Antibody replacements against a putative pterin-4-alpha-carbinolamine dehydratase

The target was a bacterial putative pterin-4-alpha-carbinolamine dehydratase: MSNLSDKKCIPCHDKSIRPLSSDKVSELLTEVRGWSIVPGGQKIEKQWIVKDFVTAVKFLNEITDVAEEEGHHPDILIENFNHVKVMFYTHNVGGLTENDFIMAAKVDKLFLWNR

The starting antibody Fv, with its heavy chain (HC) and light chain (LC) each numbered sequentially, was: VH: EVQLQESGPSLVKPSQTLSLTCSVTGDGITINAVSWIRKFPGNKLEYMGYILYNGSTTYHPSLKSRISITRDTSKNQHYLQLSSVTTEDTATYYCANYRGIYWGEGTLVTVSA VL: DIVLTQSPATLSVTPGDSVSLSCRASQSIIFYLHWYQQKSHESPRLLIKYADILESGIPSRFSGSGSGTDFTLSINSVETEDFGMYFCQQRKSDPYTFGGGTKLEIK

Predicted starting complex, target first:
Amino acid sequence: MSNLSDKKCIPCHDKSIRPLSSDKVSELLTEVRGWSIVPGGQKIEKQWIVKDFVTAVKFLNEITDVAEEEGHHPDILIENFNHVKVMFYTHNVGGLTENDFIMAAKVDKLFLWNR
Amino acid sequence: EVQLQESGPSLVKPSQTLSLTCSVTGDGITINAVSWIRKFPGNKLEYMGYILYNGSTTYHPSLKSRISITRDTSKNQHYLQLSSVTTEDTATYYCANYRGIYWGEGTLVTVSA
Amino acid sequence: DIVLTQSPATLSVTPGDSVSLSCRASQSIIFYLHWYQQKSHESPRLLIKYADILESGIPSRFSGSGSGTDFTLSINSVETEDFGMYFCQQRKSDPYTFGGGTKLEIK
């Protein structure tokens, strides 16, 4: 059984995509450490503090590469020069889908603490 | 555990079309964005082009009139077609995911009469 | 096209030596420079992305540095499995291009 970071996103235009129940959202949040629901319940978010601005931009580029492979894109904010905030939601359904959690897990994997 | 594998003919005659398939296998993983790269005799690598999640393609300008990169997502397969080949197209051809992490084993294609 | 020039073309070393491989770009590519290793009869393997970020699973004896036009791949204490070809790649501008490679071989 593969974990979330090994799963694939369902294409955003797939008409079978449906928003997750609040129970399922709560379950999936336990699998992505440090992600929280944005007020309003339609997005999840996480923030990292990195070494410097160049590091933040490199992280953004790594996220871009994953998003272009999966076809599911975040909102990204770099502020205070080294604070990176990432948010996921599924616009087509007006809420959260498993894709949002799959992407969250993949982004977590990019940020390697030990090098 | 993603695996990519190139397949197709190893010998193609000049002026014909080279057609290769990249088959993607692995537990629970589909690759929607694939690149094609070739390695010439003499160890020179050329990035031929890529296809992204939405089907948009980008091709090396020198190949743009002869190259087509397509895919069939239901079969988890990607395709390279290179028309009007010459002996200068002799190379080992690779498919890789767009991020360049997973590569096929490569397949040698020789163009000769 | 952005031309990447790698030097030297061949580097002969003894296991345990520390080495540096050079990649120079014909124009600034900021930090959009990646390094690949290709051993005999194997596919390319991504080592370093964005000039200095070590790819997951790559030994820490590999490191990258540089920005703009001048980039370096360093191997601290070469091991026998490190011999093979090393290519830099730029992903700043289409078409993405590779350097001509450096062959790391046993002395």
């Amino acid at each position: 059984m593969s974990n979330l970071s090994d799963k694939k996103c369902i294409p955003c235009h797939d008409k079978s995509i449906r928003p997750l129940s609040s129970d399922k959202v709560s379950e999936l949040l336990t699998e992505v450490r440090g992600w929280s629901i944005v007020p309003g319940g339609q997005k999840i978010e996480k923030q990292w503090i990195v070494k410097d601005f160049v590091t933040a931009v490199k992280f953004l580029n790594e996220i871009t590469d994953v998003a272009e492979e999966e076809g599911h894109h975040p909102d990204i904010l770099i502020e205070n020069f080294n604070h990176v905030k990432v948010m996921f939601y599924t616009h087509n359904v007006g809420g959260l889908t498993e894709n949002d959690f799959i992407m969250a897990a993949k982004v977590d994997k990019l940020f390697l603490w030990n090098r | 555990e993603v695996q990519l594998q190139e397949s197709g003919p190893s010998l193609v005659k000049p002026s014909q079309t080279l057609s290769l398939t990249c088959s993607v296998t692995g537990d629970g993983i589909t690759i929607n964005a694939v690149s094609w790269i070739r390695k010439f005799p003499g160890n020179k690598l050329e990035y031929m082009g890529y296809i992204l999640y939405n089907g948009s393609t980008t091709y090396h300008p020198s190949l743009k009139s002869r190259i087509s990169i397509t895919r069939d997502t239901s079969k988890n397969q990607h395709y390279l077609q290179l028309s009007s080949v010459t002996t200068e197209d002799t190379a080992t051809y690779y498919c890789a995911n767009y991020r360049g992490i997973y590569w096929g084993e490569g397949t040698l294609v020789t163009v000769s009469a | 096209d952005i031309v990447l020039t790698q030097s030297p073309a061949t580097l002969s070393v003894t296991p345990g030596d520390s080495v540096s491989l050079s990649c120079r770009a014909s124009q600034s590519i900021i930090f959009y420079l990646h390094w690949y290793q290709q051993k005999s009869h194997e596919s390319p393997r991504l080592l370093i992305k964005y000039a200095d970020i070590l790819e997951s699973g790559i030994p820490s004896r590999f490191s990258g540095s540089g920005s703009g036009t001048d980039f370096t791949l360093s191997i601290n204490s070469v091991e026998t499995e490190d011999f093979g070809m090393y290519f830099c790649q730029q992903r700043k501008s289409d078409p993405y291009t590779f350097g001509g490679g450096t062959k790391l071989e046993i002395k």

None of these binders was made or tested; all structures and binding effects are predictions.

The variant with HC Y53I and LC Y32W, D52N and S56G was predicted to behave as a severely compromised binder beside the starting design, the initial reference. In the reference, HC Tyr53 lay against target Glu68, Gly71 and His73, LC Tyr32 hydrogen-bonded to target Asn61, and LC Asp52 formed a salt bridge with target Lys58. A neutral asparagine cannot keep that charge pair, but the variant could not be placed reliably, so its contacts were unknown.

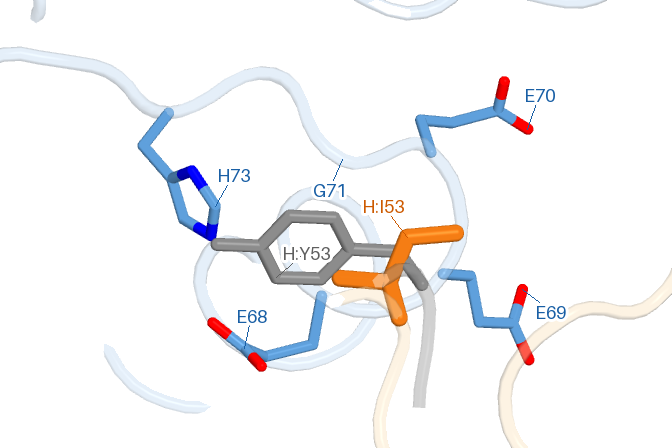
HC Y53I near target Glu68, Gly71 and His73, with the old side chain gray, the new one orange and target residues blue. Here and below, any dashes link polar atoms that lie close in one sampled model; the text follows the consensus of the predictions, so the two can differ.

With HC G28E and Y53D and LC F31Y, the modelled interaction suffered greatly. HC Gly28 had shared a backbone hydrogen bond with target Lys8, and LC Phe31 had rested on target Val54, Val57 and Lys58. No dependable pose emerged, though an aspartate close to target Glu68 might have been repelled.

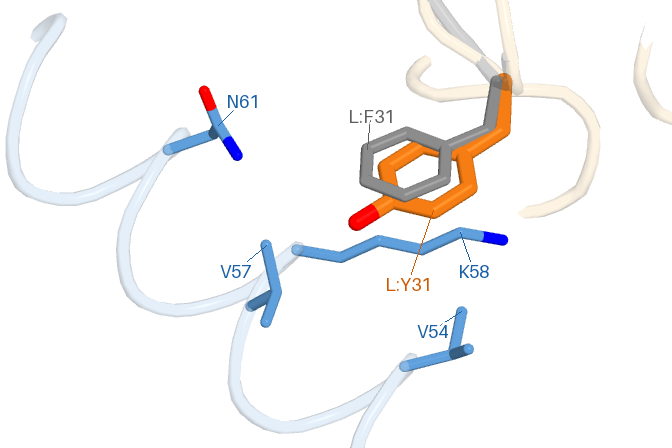
LC F31Y, laid onto the reference pose, near target Val54, Val57 and Lys58.

The variant with HC Y53F and LC D52G and S56G was a worse predicted binder than the reference. HC Phe53 kept the tyrosine's contacts, whereas LC Gly52 gave up the salt bridge and only grazed target Lys58. LC Gly56 brushed target Trp113, and LC Lys49 lost its packing against target Glu62. The missing salt bridge was a plausible cause, although it was not removed alone.

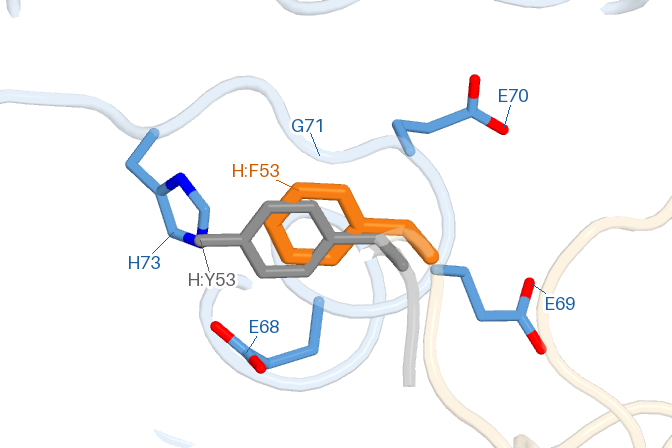
HC Y53F beside target Glu68, Gly71 and His73.

Carrying HC N32R and L52F and LC I53T, the next variant behaved as a compromised binder in the prediction. Both HC positions had made only glancing contact, while LC Ile53 had leaned on target Lys58 and Glu62. Threonine offers less nonpolar surface to those side chains, but the uncertain pose left the cause open.

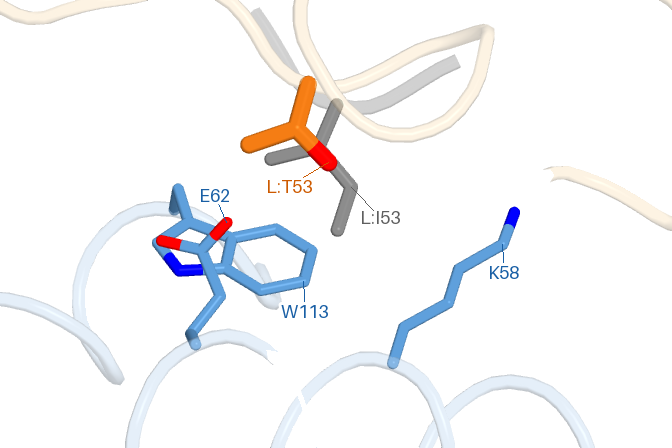
LC I53T near target Lys58, Glu62 and Trp113.

With HC I29P and T30S, the predicted interaction benefited, and this variant became the reference. HC Ile29 had packed against target Asp6, whereas the proline only skimmed target Asp6 and Lys106. HC Ser30 stayed against target Lys8, and HC Asn32 gained a hydrogen bond to the backbone of target Glu69. Because proline restricts the backbone, the pair may have helped by shaping the first HC binding loop.

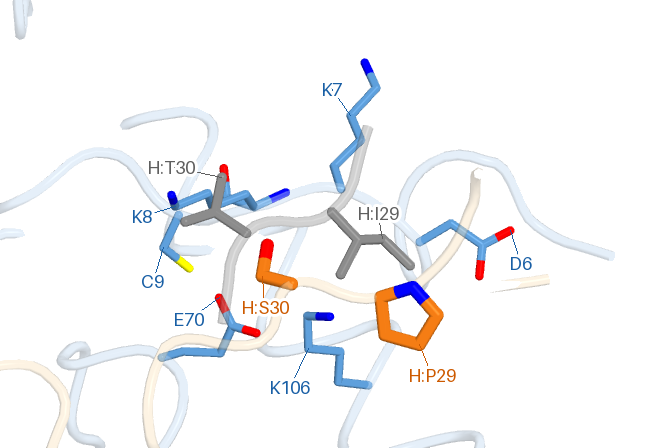
HC T30S and I29P near target Asp6, Lys8 and Lys106.

The variant with HC Y53F, Y98V and R99N was computed to be a far worse binder than the reference. In the third HC loop, Arg99 had stretched across target Asp65, Val66 and Glu69, while HC Tyr98 had scarcely reached target Asp65. Removing a long, positive side chain from this acidic patch could have been costly, but there was no trustworthy pose to check.

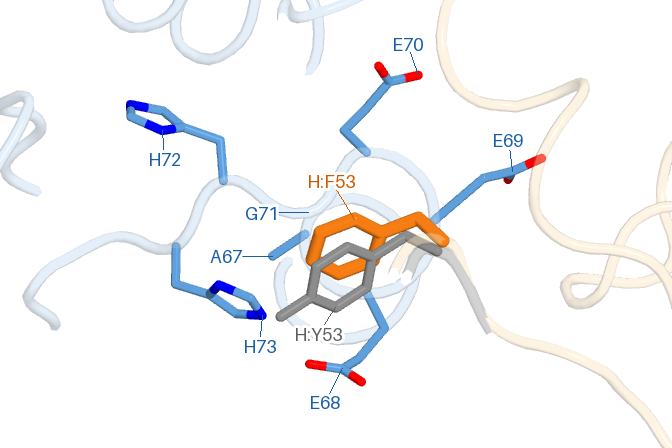
HC Y53F, laid onto the reference pose, beside target Glu68, Gly71 and His73.

The variant combining HC P29I, S30T, N32L and V34L behaved as a badly compromised binder in the model. The first two replacements restored the starting residues. HC Leu32 rested on target Lys8, but its side chain could not make the asparagine's hydrogen bond to target Glu69, and HC Leu34 had no lasting contact. Gains included a backbone hydrogen bond from HC Thr30 to target Lys8 and a salt bridge from HC Arg99 to target Glu69, so the contacts did not explain so large a fall.

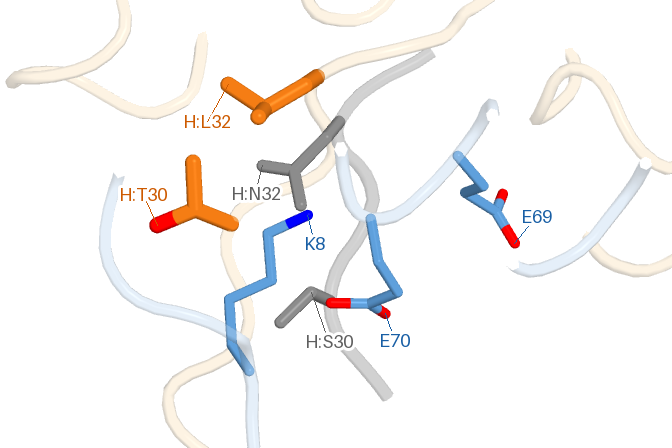
HC S30T and N32L near target Lys8, Glu69 and Glu70, with the old binder laid onto the new pose.

With HC N32S, Y53N, N54S and T58Y, the computed interaction benefited greatly, and all four replacements passed into the reference. HC Tyr53 had lain over target Glu68, Gly71 and His73. The smaller HC Asn53 instead nestled against target Lys8 and Glu70, hydrogen-bonded to the backbones of target Cys9 and Glu70, and paired its own backbone with that of target Glu69. HC Ser32 traded the bond to target Glu69 for one to target Glu70 and packed against target Lys8.

Nearby, HC Pro29 and Ser30 engaged target Asp6, while HC Ser54 and Tyr58 made little or no contact. Short polar side chains probably let both loops fit closely against exposed target backbone, though no single replacement could be credited.

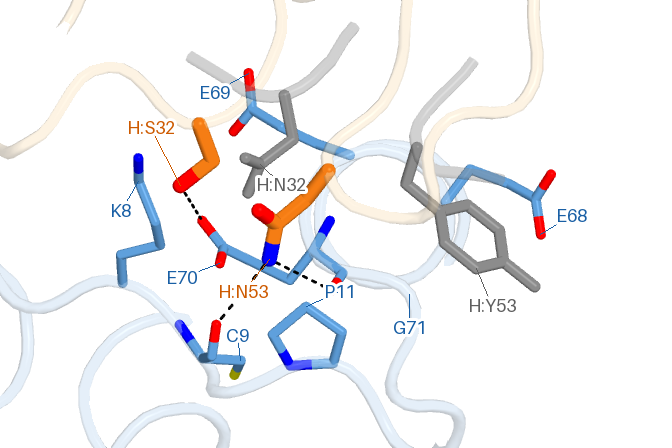
HC Y53N and N32S among target Lys8, Cys9, Glu69 and Glu70.

The LC A51Y and I53F variant was a much worse predicted binder than the reference. LC Tyr51 pressed against target Lys58, which the alanine had hardly reached, and LC Phe53 added target Glu62 to the isoleucine's contacts with target Lys58 and Asn114. These gains did not account for the result; two rings may have crowded the second LC loop.

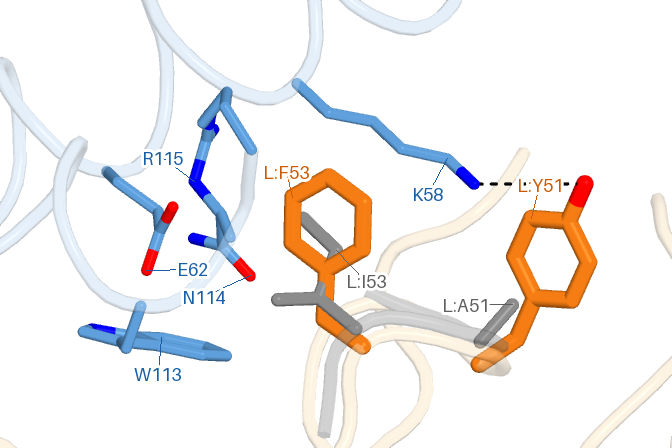
LC I53F and A51Y near target Lys58, Glu62 and Asn114.

The variant with HC G28S and P29L and LC Y32F and I53E was predicted to behave as a heavily compromised binder. It removed the proline resting on target Asp6 and the hydroxyl of LC Tyr32, a residue hydrogen-bonded to target Asn61. It also put a negative charge near target Glu62, which might have been unfavorable, but its placement was too uncertain to tell.

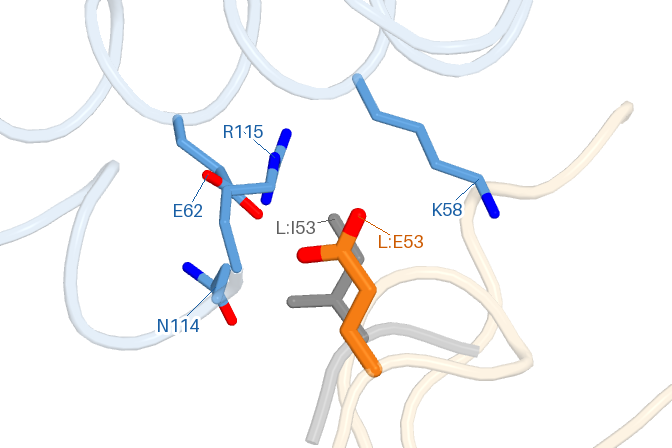
LC I53E near target Lys58, Glu62 and Asn114.

With HC N53I and Y98K and LC Y50Q and D52E, the modelled interaction suffered severely, and the pose shifted. HC Ile53 made none of the asparagine's hydrogen bonds, HC Lys98 lost the tyrosine's packing against target Asp65 and Glu69, and HC Pro29 and Ser30 released target Asp6. LC Gln50 still bonded to the target helix, though no longer to its Asp65, and LC Glu52 kept the salt bridge. The HC losses therefore seemed the likelier explanation.

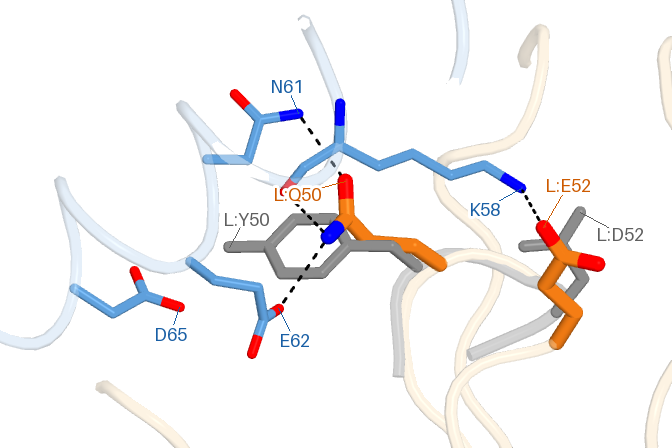
LC Y50Q and D52E beside target Lys58, Asn61, Glu62 and Asp65.

The variant with HC G28S, I31K and Y98K was expected to bind the target far worse than the reference. HC Ser28 and Lys31 settled against target Lys8 and Pro11, respectively, replacing faint contacts. However, HC Lys98 again found no stable partner, and the hold of HC Pro29 and Ser30 on target Asp6 again disappeared. New hydrogen bonds to target Glu69 apparently did not compensate.

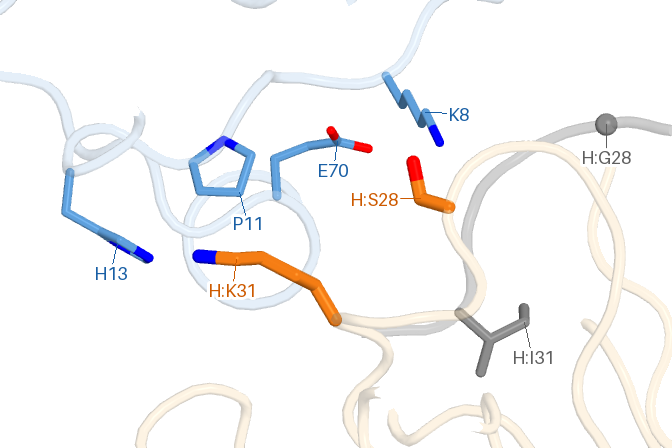
HC I31K and G28S near target Lys8 and Pro11, with the old binder laid onto the new pose.

Bearing LC K49T, Y50F and D52Y, the next variant behaved as a greatly compromised binder in the prediction. LC Lys49 and Asp52 had formed salt bridges with target Glu62 and Lys58, respectively, flanking LC Tyr50 on the target helix. Losing both charges was a reasonable explanation, although no reliable pose was available to support it.

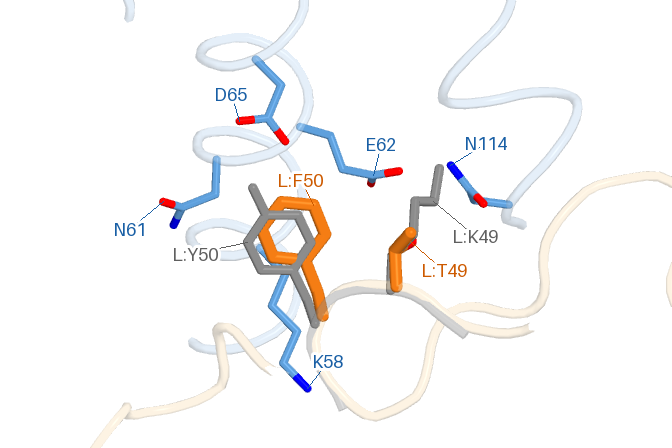
LC Y50F and K49T, laid onto the reference pose, near target Lys58, Asn61, Glu62 and Asp65.

With HC N97Q and LC Y32F and Y50F, the predicted interaction benefited, and the variant became the reference. HC Asn97 had only grazed target Glu69, whereas glutamine, one carbon longer, hydrogen-bonded to it. LC Phe32 lost its hydrogen bond to target Asn61 but stayed packed there. LC Phe50 lost hydrogen bonds to target Asn61 and Asp65, yet kept its packing and its backbone bond to target Lys58. The rings thus seemed to matter more than their hydroxyls. Both LC replacements had appeared in rejected variants, a reminder that a poor combination need not condemn each member.

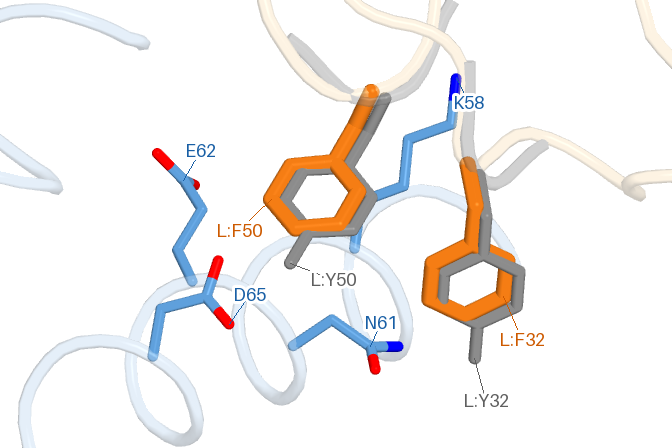
LC Y50F and Y32F beside target Lys58, Asn61, Glu62 and Asp65.

The variant with HC S32W and Y98R and LC K49R was a far worse computed binder than the reference. HC Arg98 exchanged packing against target Glu69 for a salt bridge with target Asp65, and LC Arg49 kept the bridge to target Glu62. HC Trp32 stayed on target Lys8 but lost the hydrogen bond to target Glu70, while HC Ser30 and Asn53 lost some of their bonds to the target backbone. The tryptophan's bulk may have disturbed this close polar fit.

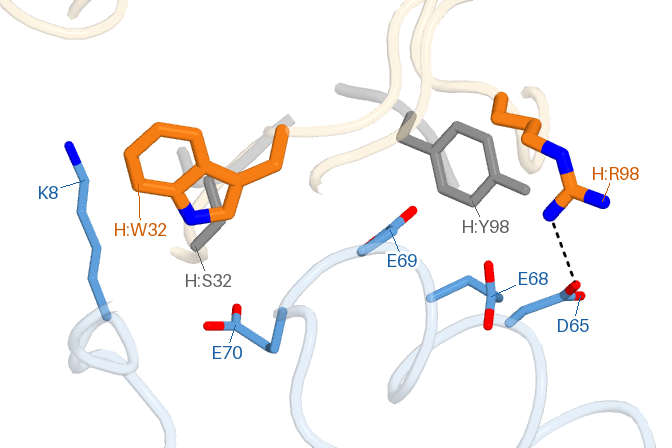
HC S32W and Y98R near target Lys8, Asp65, Glu69 and Glu70.

The best design overall carried HC I29P, T30S, N32S, Y53N, N54S, T58Y and N97Q with LC Y32F and Y50F. It was predicted to bind far better than the starting design, through a confidently modelled interface.

Its sequence was: VH: EVQLQESGPSLVKPSQTLSLTCSVTGDGPSISAVSWIRKFPGNKLEYMGYILNSGSTYYHPSLKSRISITRDTSKNQHYLQLSSVTTEDTATYYCAQYRGIYWGEGTLVTVSA VL: DIVLTQSPATLSVTPGDSVSLSCRASQSIIFFLHWYQQKSHESPRLLIKFADILESGIPSRFSGSGSGTDFTLSINSVETEDFGMYFCQQRKSDPYTFGGGTKLEIK

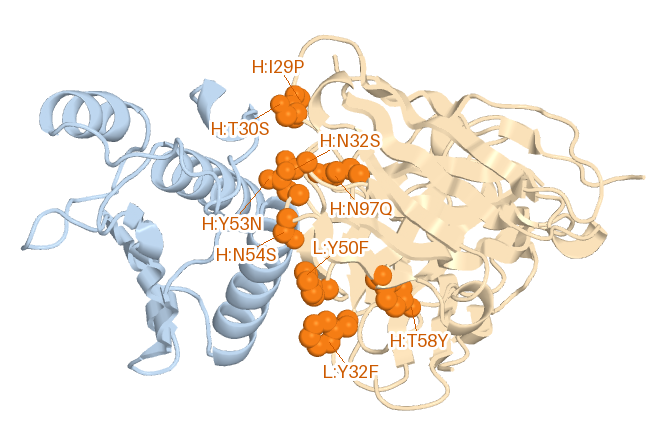
The whole final complex, with the target pale blue, the binder pale orange and side chains that differ from the start as orange spheres.

On the HC side, the predictions favored small polar residues facing target Asp6 to Cys9 and Glu69 to Glu70: HC Ser30, Ser32 and Asn53, alongside HC Pro29. Around target Glu69, they favored a hydrogen-bonding amide at HC 97, an aromatic ring at HC 98 and a long positive side chain at HC 99. Along the target helix from Val54 to Glu62, they favored aromatic rings at LC 31, 32 and 50, where phenylalanine sufficed, with nonpolar LC Ile53 and the complementary charges of LC Lys49 and Asp52.

The predictions disfavored combinations that put bulk at HC 32 or at LC 51 and 53, removed the LC salt bridges, replaced HC Tyr98, or loosened the hold on target Asp6. Since replacements always came in groups, each positional preference remained an inference.